The target is a small heat shock protein (SHSP) domain-containing protein from Bacillaceae. The site centres on its β-strands, with helical segments and loops alongside, and the binder is a 112-residue nanobody.

Target sequence: MPLIPQEPTRPFDTIRREMERFFDPANWSFFQSQVLQTDVYETDTEVVVECAIPGVKKKEDIRIHLDGQQLTIQAVIQRHHTVEHENRRFHREERYYGQFQRTITLPHPVEEEGIKASYRNGILEVRMKKSAPVAKNRIDIDFH

Starting nanobody: EVQLVESGGGLVQAGGSLRLSCVASGILVSESNLAWYRQPPGNERDWVATIYSDITQYADSVKGRFTVSRDNAKNTLYLQMNSLEPEDTATYYCWDWWEQIWGQGTLVTVSS

All structures and binding effects here are inferred by computation, not observed. Numbering is sequential along each chain, with no antibody scheme.

At the start, the binder's CDR3 tryptophans, W97 and W98, lie against the strands around target Q74, while binder N33 and Y52 meet target Q99. Each mutant is made from the working design, the best nanobody so far.

## Mutant 1: I55V

I55, in CDR2, has no stable contact with the target. The I55V variant's predicted interaction keeps about the strength of the working design. The pose shifts, but valine finds no steady partner either, and I55 stays.

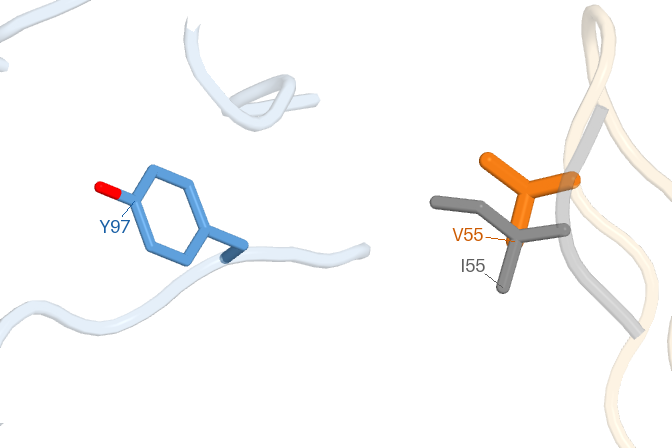
I55V near target Y97, with the old side chain gray, the new one orange and the target blue. These views use one predicted model apiece and draw its polar contacts as dashes; the discussion ignores those that don't recur across predictions.

## Mutant 2: Y52F and E99T

Binder Y52 rests against target V76, G98 and Q99, and binder E99 forms a salt bridge with target R63. Once both mutations are made, the binder is predicted to grip more loosely than the working design. No reliable pose emerges. Losing the hydroxyl, the charge or both could be responsible, and neither mutation is kept.

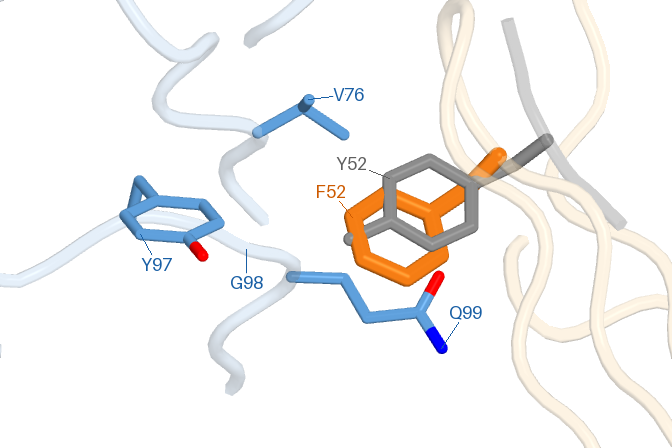
Y52F beside target V76, Y97, G98 and Q99.

## Mutant 3: W97N

Binder W97 covers target Q74, A75, Q99 and F100, with a backbone hydrogen bond to Q74. With W97N, predicted binding goes down. The model cannot place this mutant with confidence, but a small amide probably cannot cover the strands as an aromatic ring does. W97 stays.

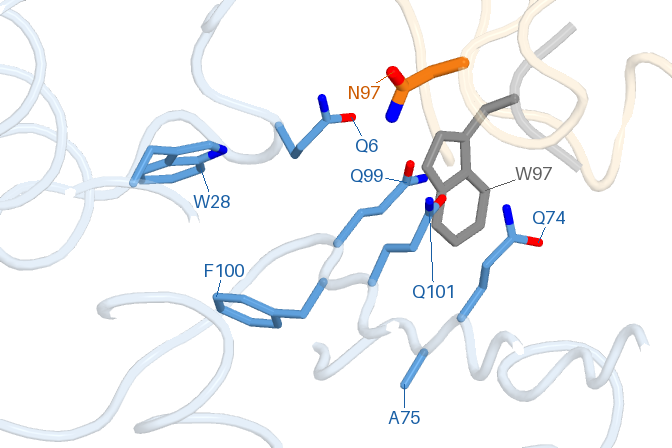
W97N among target residues including Q74, A75, Q99 and F100.

## Mutant 4: Y52F and W95I

Binder Y52 touches target V76, G98 and Q99, whereas W95, in CDR3, has no steady partner. I read the pair as a predicted loss for binding, and it is dropped. There is no dependable pose to inspect. Y52F is common to two weaker mutants, but W95 might support its own loop, so the blame cannot be assigned.

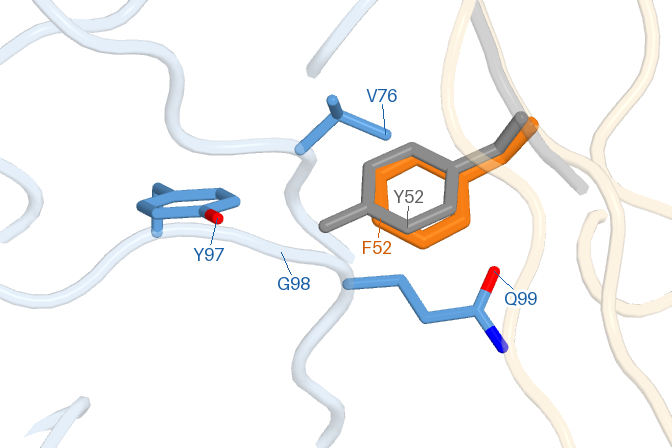
Y52F with target V76, Y97, G98 and Q99.

## Mutant 5: Q57Y

Q57, in CDR2, makes no lasting target contact. The Q57Y variant's predicted interaction gains greatly in strength, and it becomes the working design.

The tyrosine lies against target F23 and the pose shifts. Binder T50 also reaches F23, binder Y37 meets target W28, and binder E31 gains a backbone hydrogen bond to target R63. The salt bridge to R63 goes, as does the packing of binder N33 and Y52 against target Q99. Burying the two helical aromatics, F23 and W28, likely outweighs those losses.

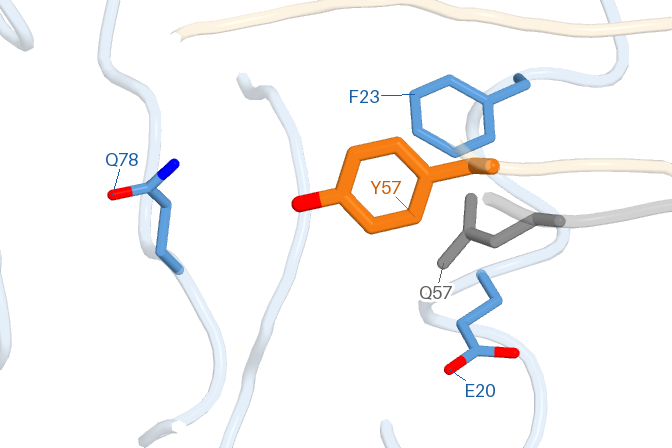
Q57Y near target E20, F23 and Q78.

## Mutant 6: N33F

N33, in CDR1, hydrogen-bonds to target Q99. Once N33F is made, the binder is expected to grip far more loosely, so N33 stays. The ring touches target V76 and Q99, but binder Y37 loses its hydrogen bond to the target F23 backbone, and binder Y37 and W95 both leave target W28. In this setting, the extra bulk seems to fit only at the expense of the helical patch.

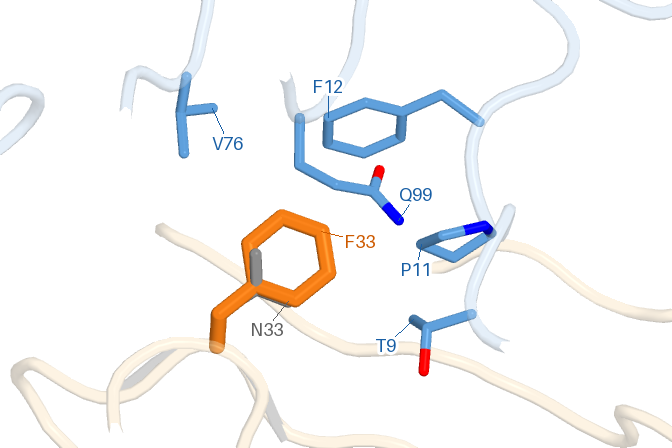
N33F near target V76 and Q99, with the old binder laid onto the new pose.

## Mutant 7: W98E and Q100H

Binder W98 spans target D61, R63, Q74 and V76, while binder Q100 only grazes target Q74 and Q101. With these mutations, computed binding drops sharply, and both are discarded. The pose is uncertain. I suspect the exchange of a broad ring for a carboxylate near acidic D61, although the histidine may contribute.

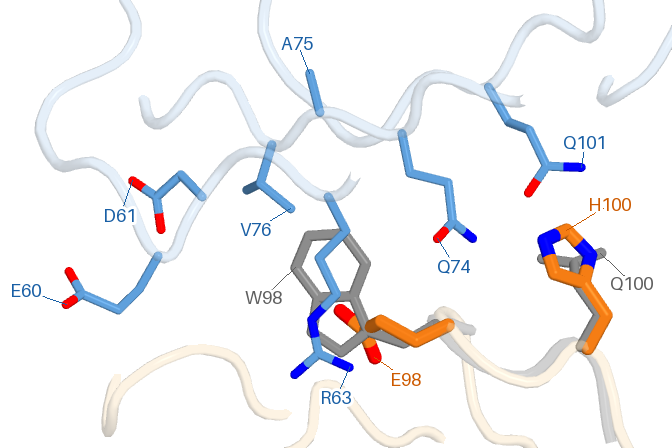
W98E and Q100H laid onto the earlier design's pose, near target D61, R63, Q74, V76 and Q101.

## Mutant 8: W97Q

Binder W97 now lies over target Q74, Q99, F100 and Q101. As I see it, W97Q is a large predicted loss, and it is not kept. No convincing pose results. Glutamine, like asparagine, is a poor substitute, which suggests that this spot needs a flat, nonpolar face.

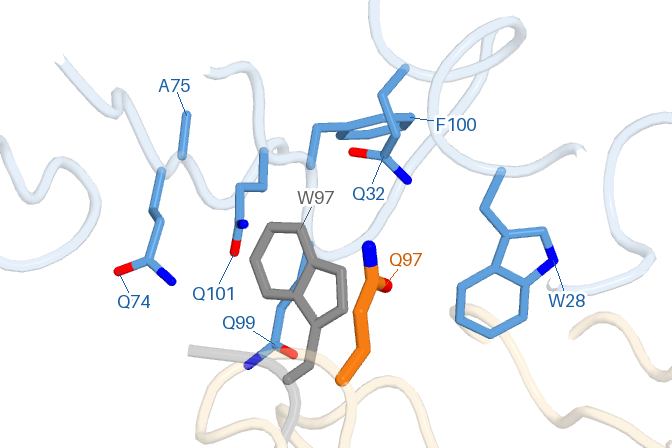
W97Q among target residues including Q74, Q99, F100 and Q101.

## Mutant 9: N33P

Binder N33 still has its hydrogen bond to target Q99. The N33P variant's modelled interaction loses strength against the working design, which stands. Proline touches Q99 but cannot replace that bond. New contacts appear with target E20, E60 and Y97, while binder W97 stops packing against target Q74 and binder E31 loses its bond to target R63. The losses on the strands may matter more.

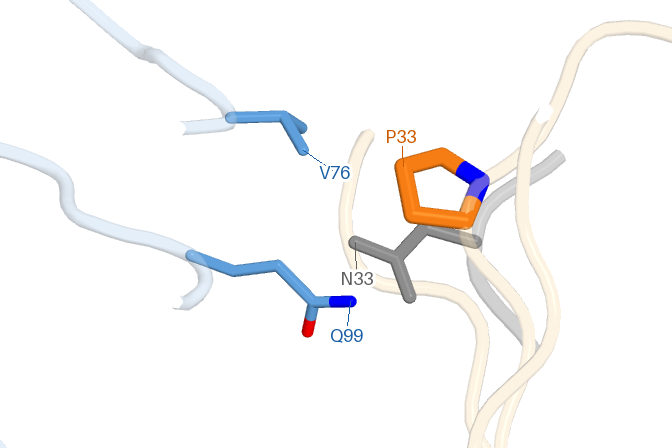
N33P beside target V76 and Q99.

## Mutant 10: S53Y and W97F

S53, in CDR2, hydrogen-bonds to target K58, and binder W97 covers target Q74 and Q99 through Q101. With both mutations made, the binder is predicted to grip more tightly, and this becomes the working design.

F97 keeps the tryptophan's contacts, so a smaller aromatic apparently suffices. Y53 only brushes target K58 and E60. Binder Y52 and Y57 gain hydrogen bonds to the backbones of target E60 and R79, respectively, while binder E31 and N33 lose theirs to target R63 and Q99. CDR2 may be better seated, but neither mutation can take the credit alone.

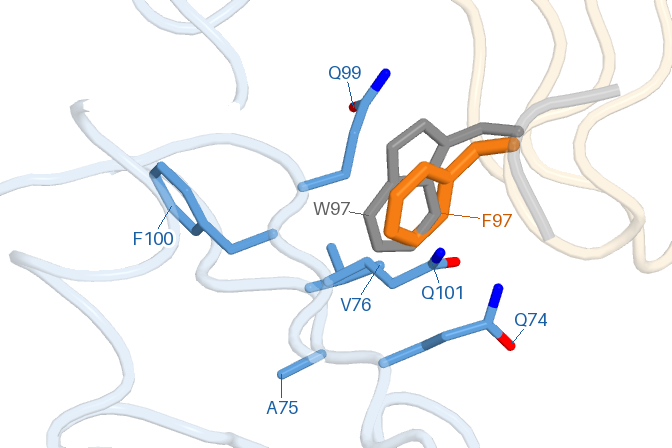
W97F against target Q74, A75, V76, Q99, F100 and Q101.

## Mutant 11: I55D and Y57Q

Binder I55 now touches target Q78, and binder Y57 contacts target F23, R79 and Y97. For this pair, predicted binding goes down, and neither is kept. The pose shifts, D55 and Q57 hardly reach the target, and binder Y37, W47 and T50 lose contacts with F23. That fits Y57 securing the helical patch, though the aspartate may also cost something.

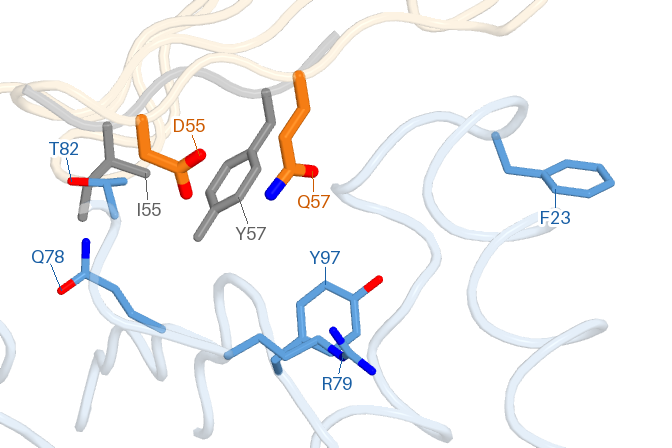
Y57Q and I55D near target F23, Q78, R79 and Y97.

## Mutant 12: F97L and Q100A

Binder F97 sits on target Q74 and Q99 through Q101, and binder Q100 hydrogen-bonds to target Q101. To my eye, this is a large loss in predicted binding, and the working design stands. No trustworthy pose is found. Leucine lacks the flat ring and alanine lacks the amide, and either could matter.

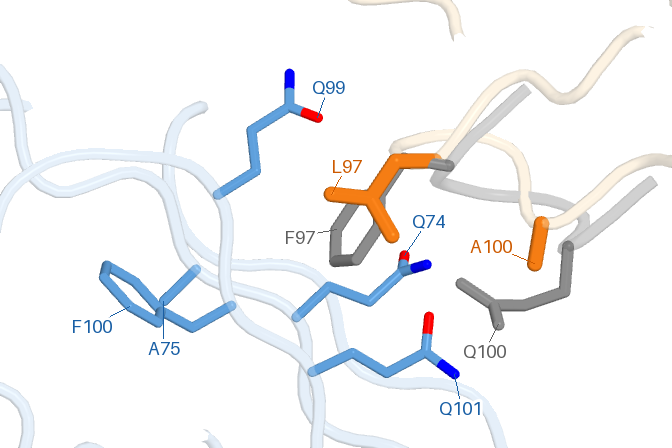
F97L and Q100A with target Q74, A75, Q99, F100 and Q101.

## Mutant 13: Y52M

Binder Y52 now hydrogen-bonds to target D61 and the E60 backbone, and leans on target V76. The Y52M variant's computed interaction loses strength, so Y52 stays. Methionine contacts target V76, G98 and Q99 but makes neither bond. Binder N33 and Y53 gain hydrogen bonds, while binder Y57 leaves target R79 and binder F97 leaves target Q101. Tyrosine probably suits this boundary between nonpolar and acidic surface better.

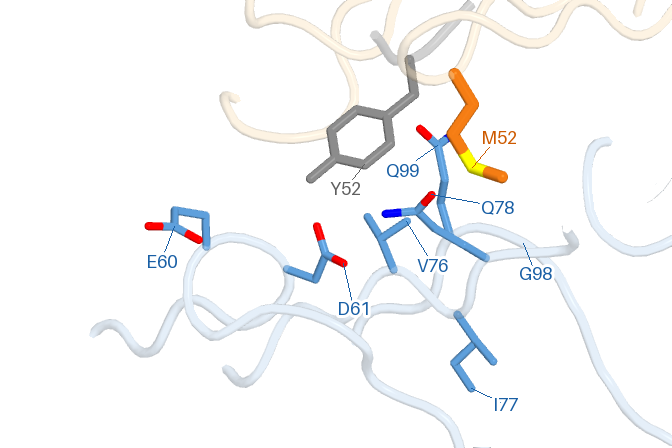
Y52M among target residues including E60, D61, V76, G98 and Q99.

## Mutant 14: N33F

Binder N33 now only skims target V76 and Q99. Once N33F is made here, the binder is predicted to grip more tightly, and the mutation is carried forward. The ring settles on both residues, binder W95 gains target Q99, and binder F97 gains target V76.

The same mutation was strongly disfavored before S53Y and W97F. Perhaps the smaller F97 leaves room for it, and asparagine no longer has a hydrogen bond to give up.

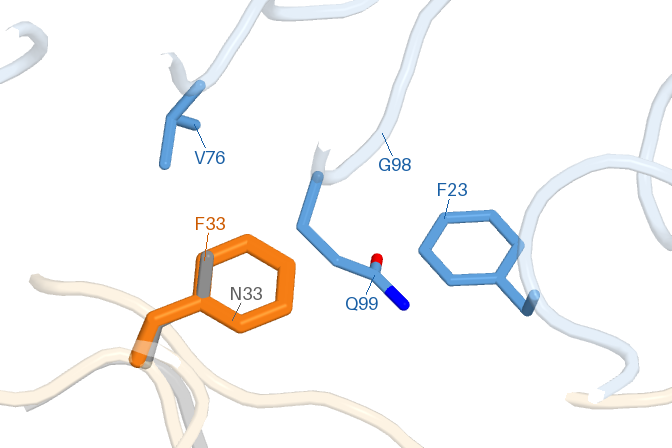
N33F near target F23, V76, G98 and Q99.

## Mutant 15: F33V and Y53K

Binder F33 covers target V76 and Q99, and binder Y53 rests on target K58. I see this pair as a predicted loss, and it is dropped. K53 forms salt bridges with target E60 and D61, but V33 reaches only Q99. Salt bridges carry a desolvation cost and may not repay the lost ring packing, though the two effects cannot be separated.

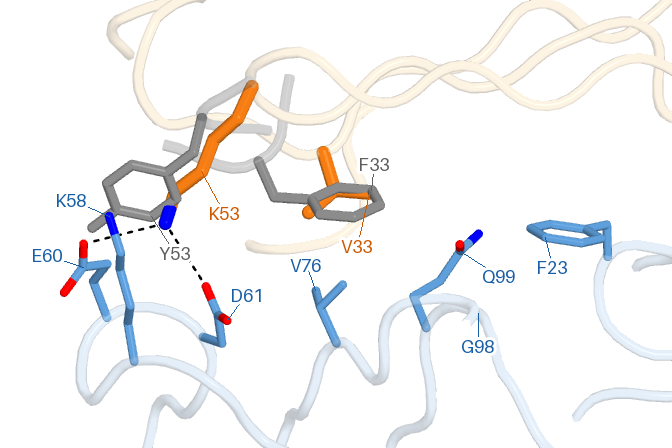
F33V and Y53K near target residues including K58, E60, D61, V76 and Q99.

## The final design

The best design is mutant 14, which carries N33F, S53Y, Q57Y and W97F. It is predicted to bind far better than the start, with a confidently modelled interface.

Final nanobody: EVQLVESGGGLVQAGGSLRLSCVASGILVSESFLAWYRQPPGNERDWVATIYYDITYYADSVKGRFTVSRDNAKNTLYLQMNSLEPEDTATYYCWDFWEQIWGQGTLVTVSS

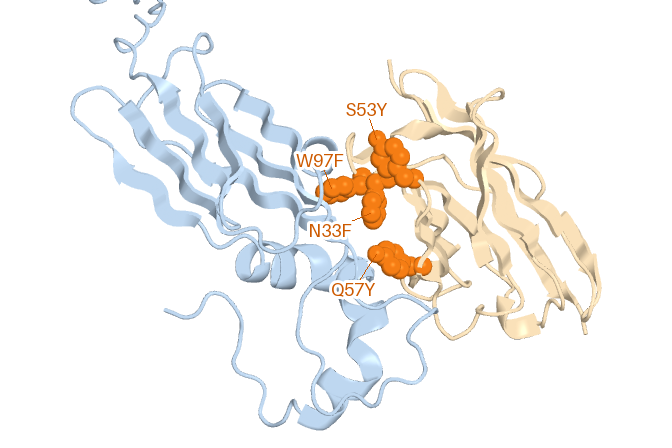
The final complex, with the target pale blue, the binder pale orange and the mutated side chains as orange spheres.

## What this target wants

The predictions favor aromatic coverage of two patches. On the strands around target Q74, V76 and Q99, that means an aromatic at binder 97, tryptophan at 98, and phenylalanine at 33, the last favored only with Y53 and F97 present. On the helical patch, it means tyrosine at binder 57 against target F23, supported by binder Y37, W47 and T50, with binder W95 and W102 against target W28. Tyrosine at binder 52 adds hydrogen bonds to the target's E60 backbone and D61.

They disfavor polar amides at binder 97, methionine at 52 and proline at 33. Replacing the other interface rings with aliphatic, polar or charged side chains also looks costly, even when salt bridges form, although that evidence comes from paired mutations.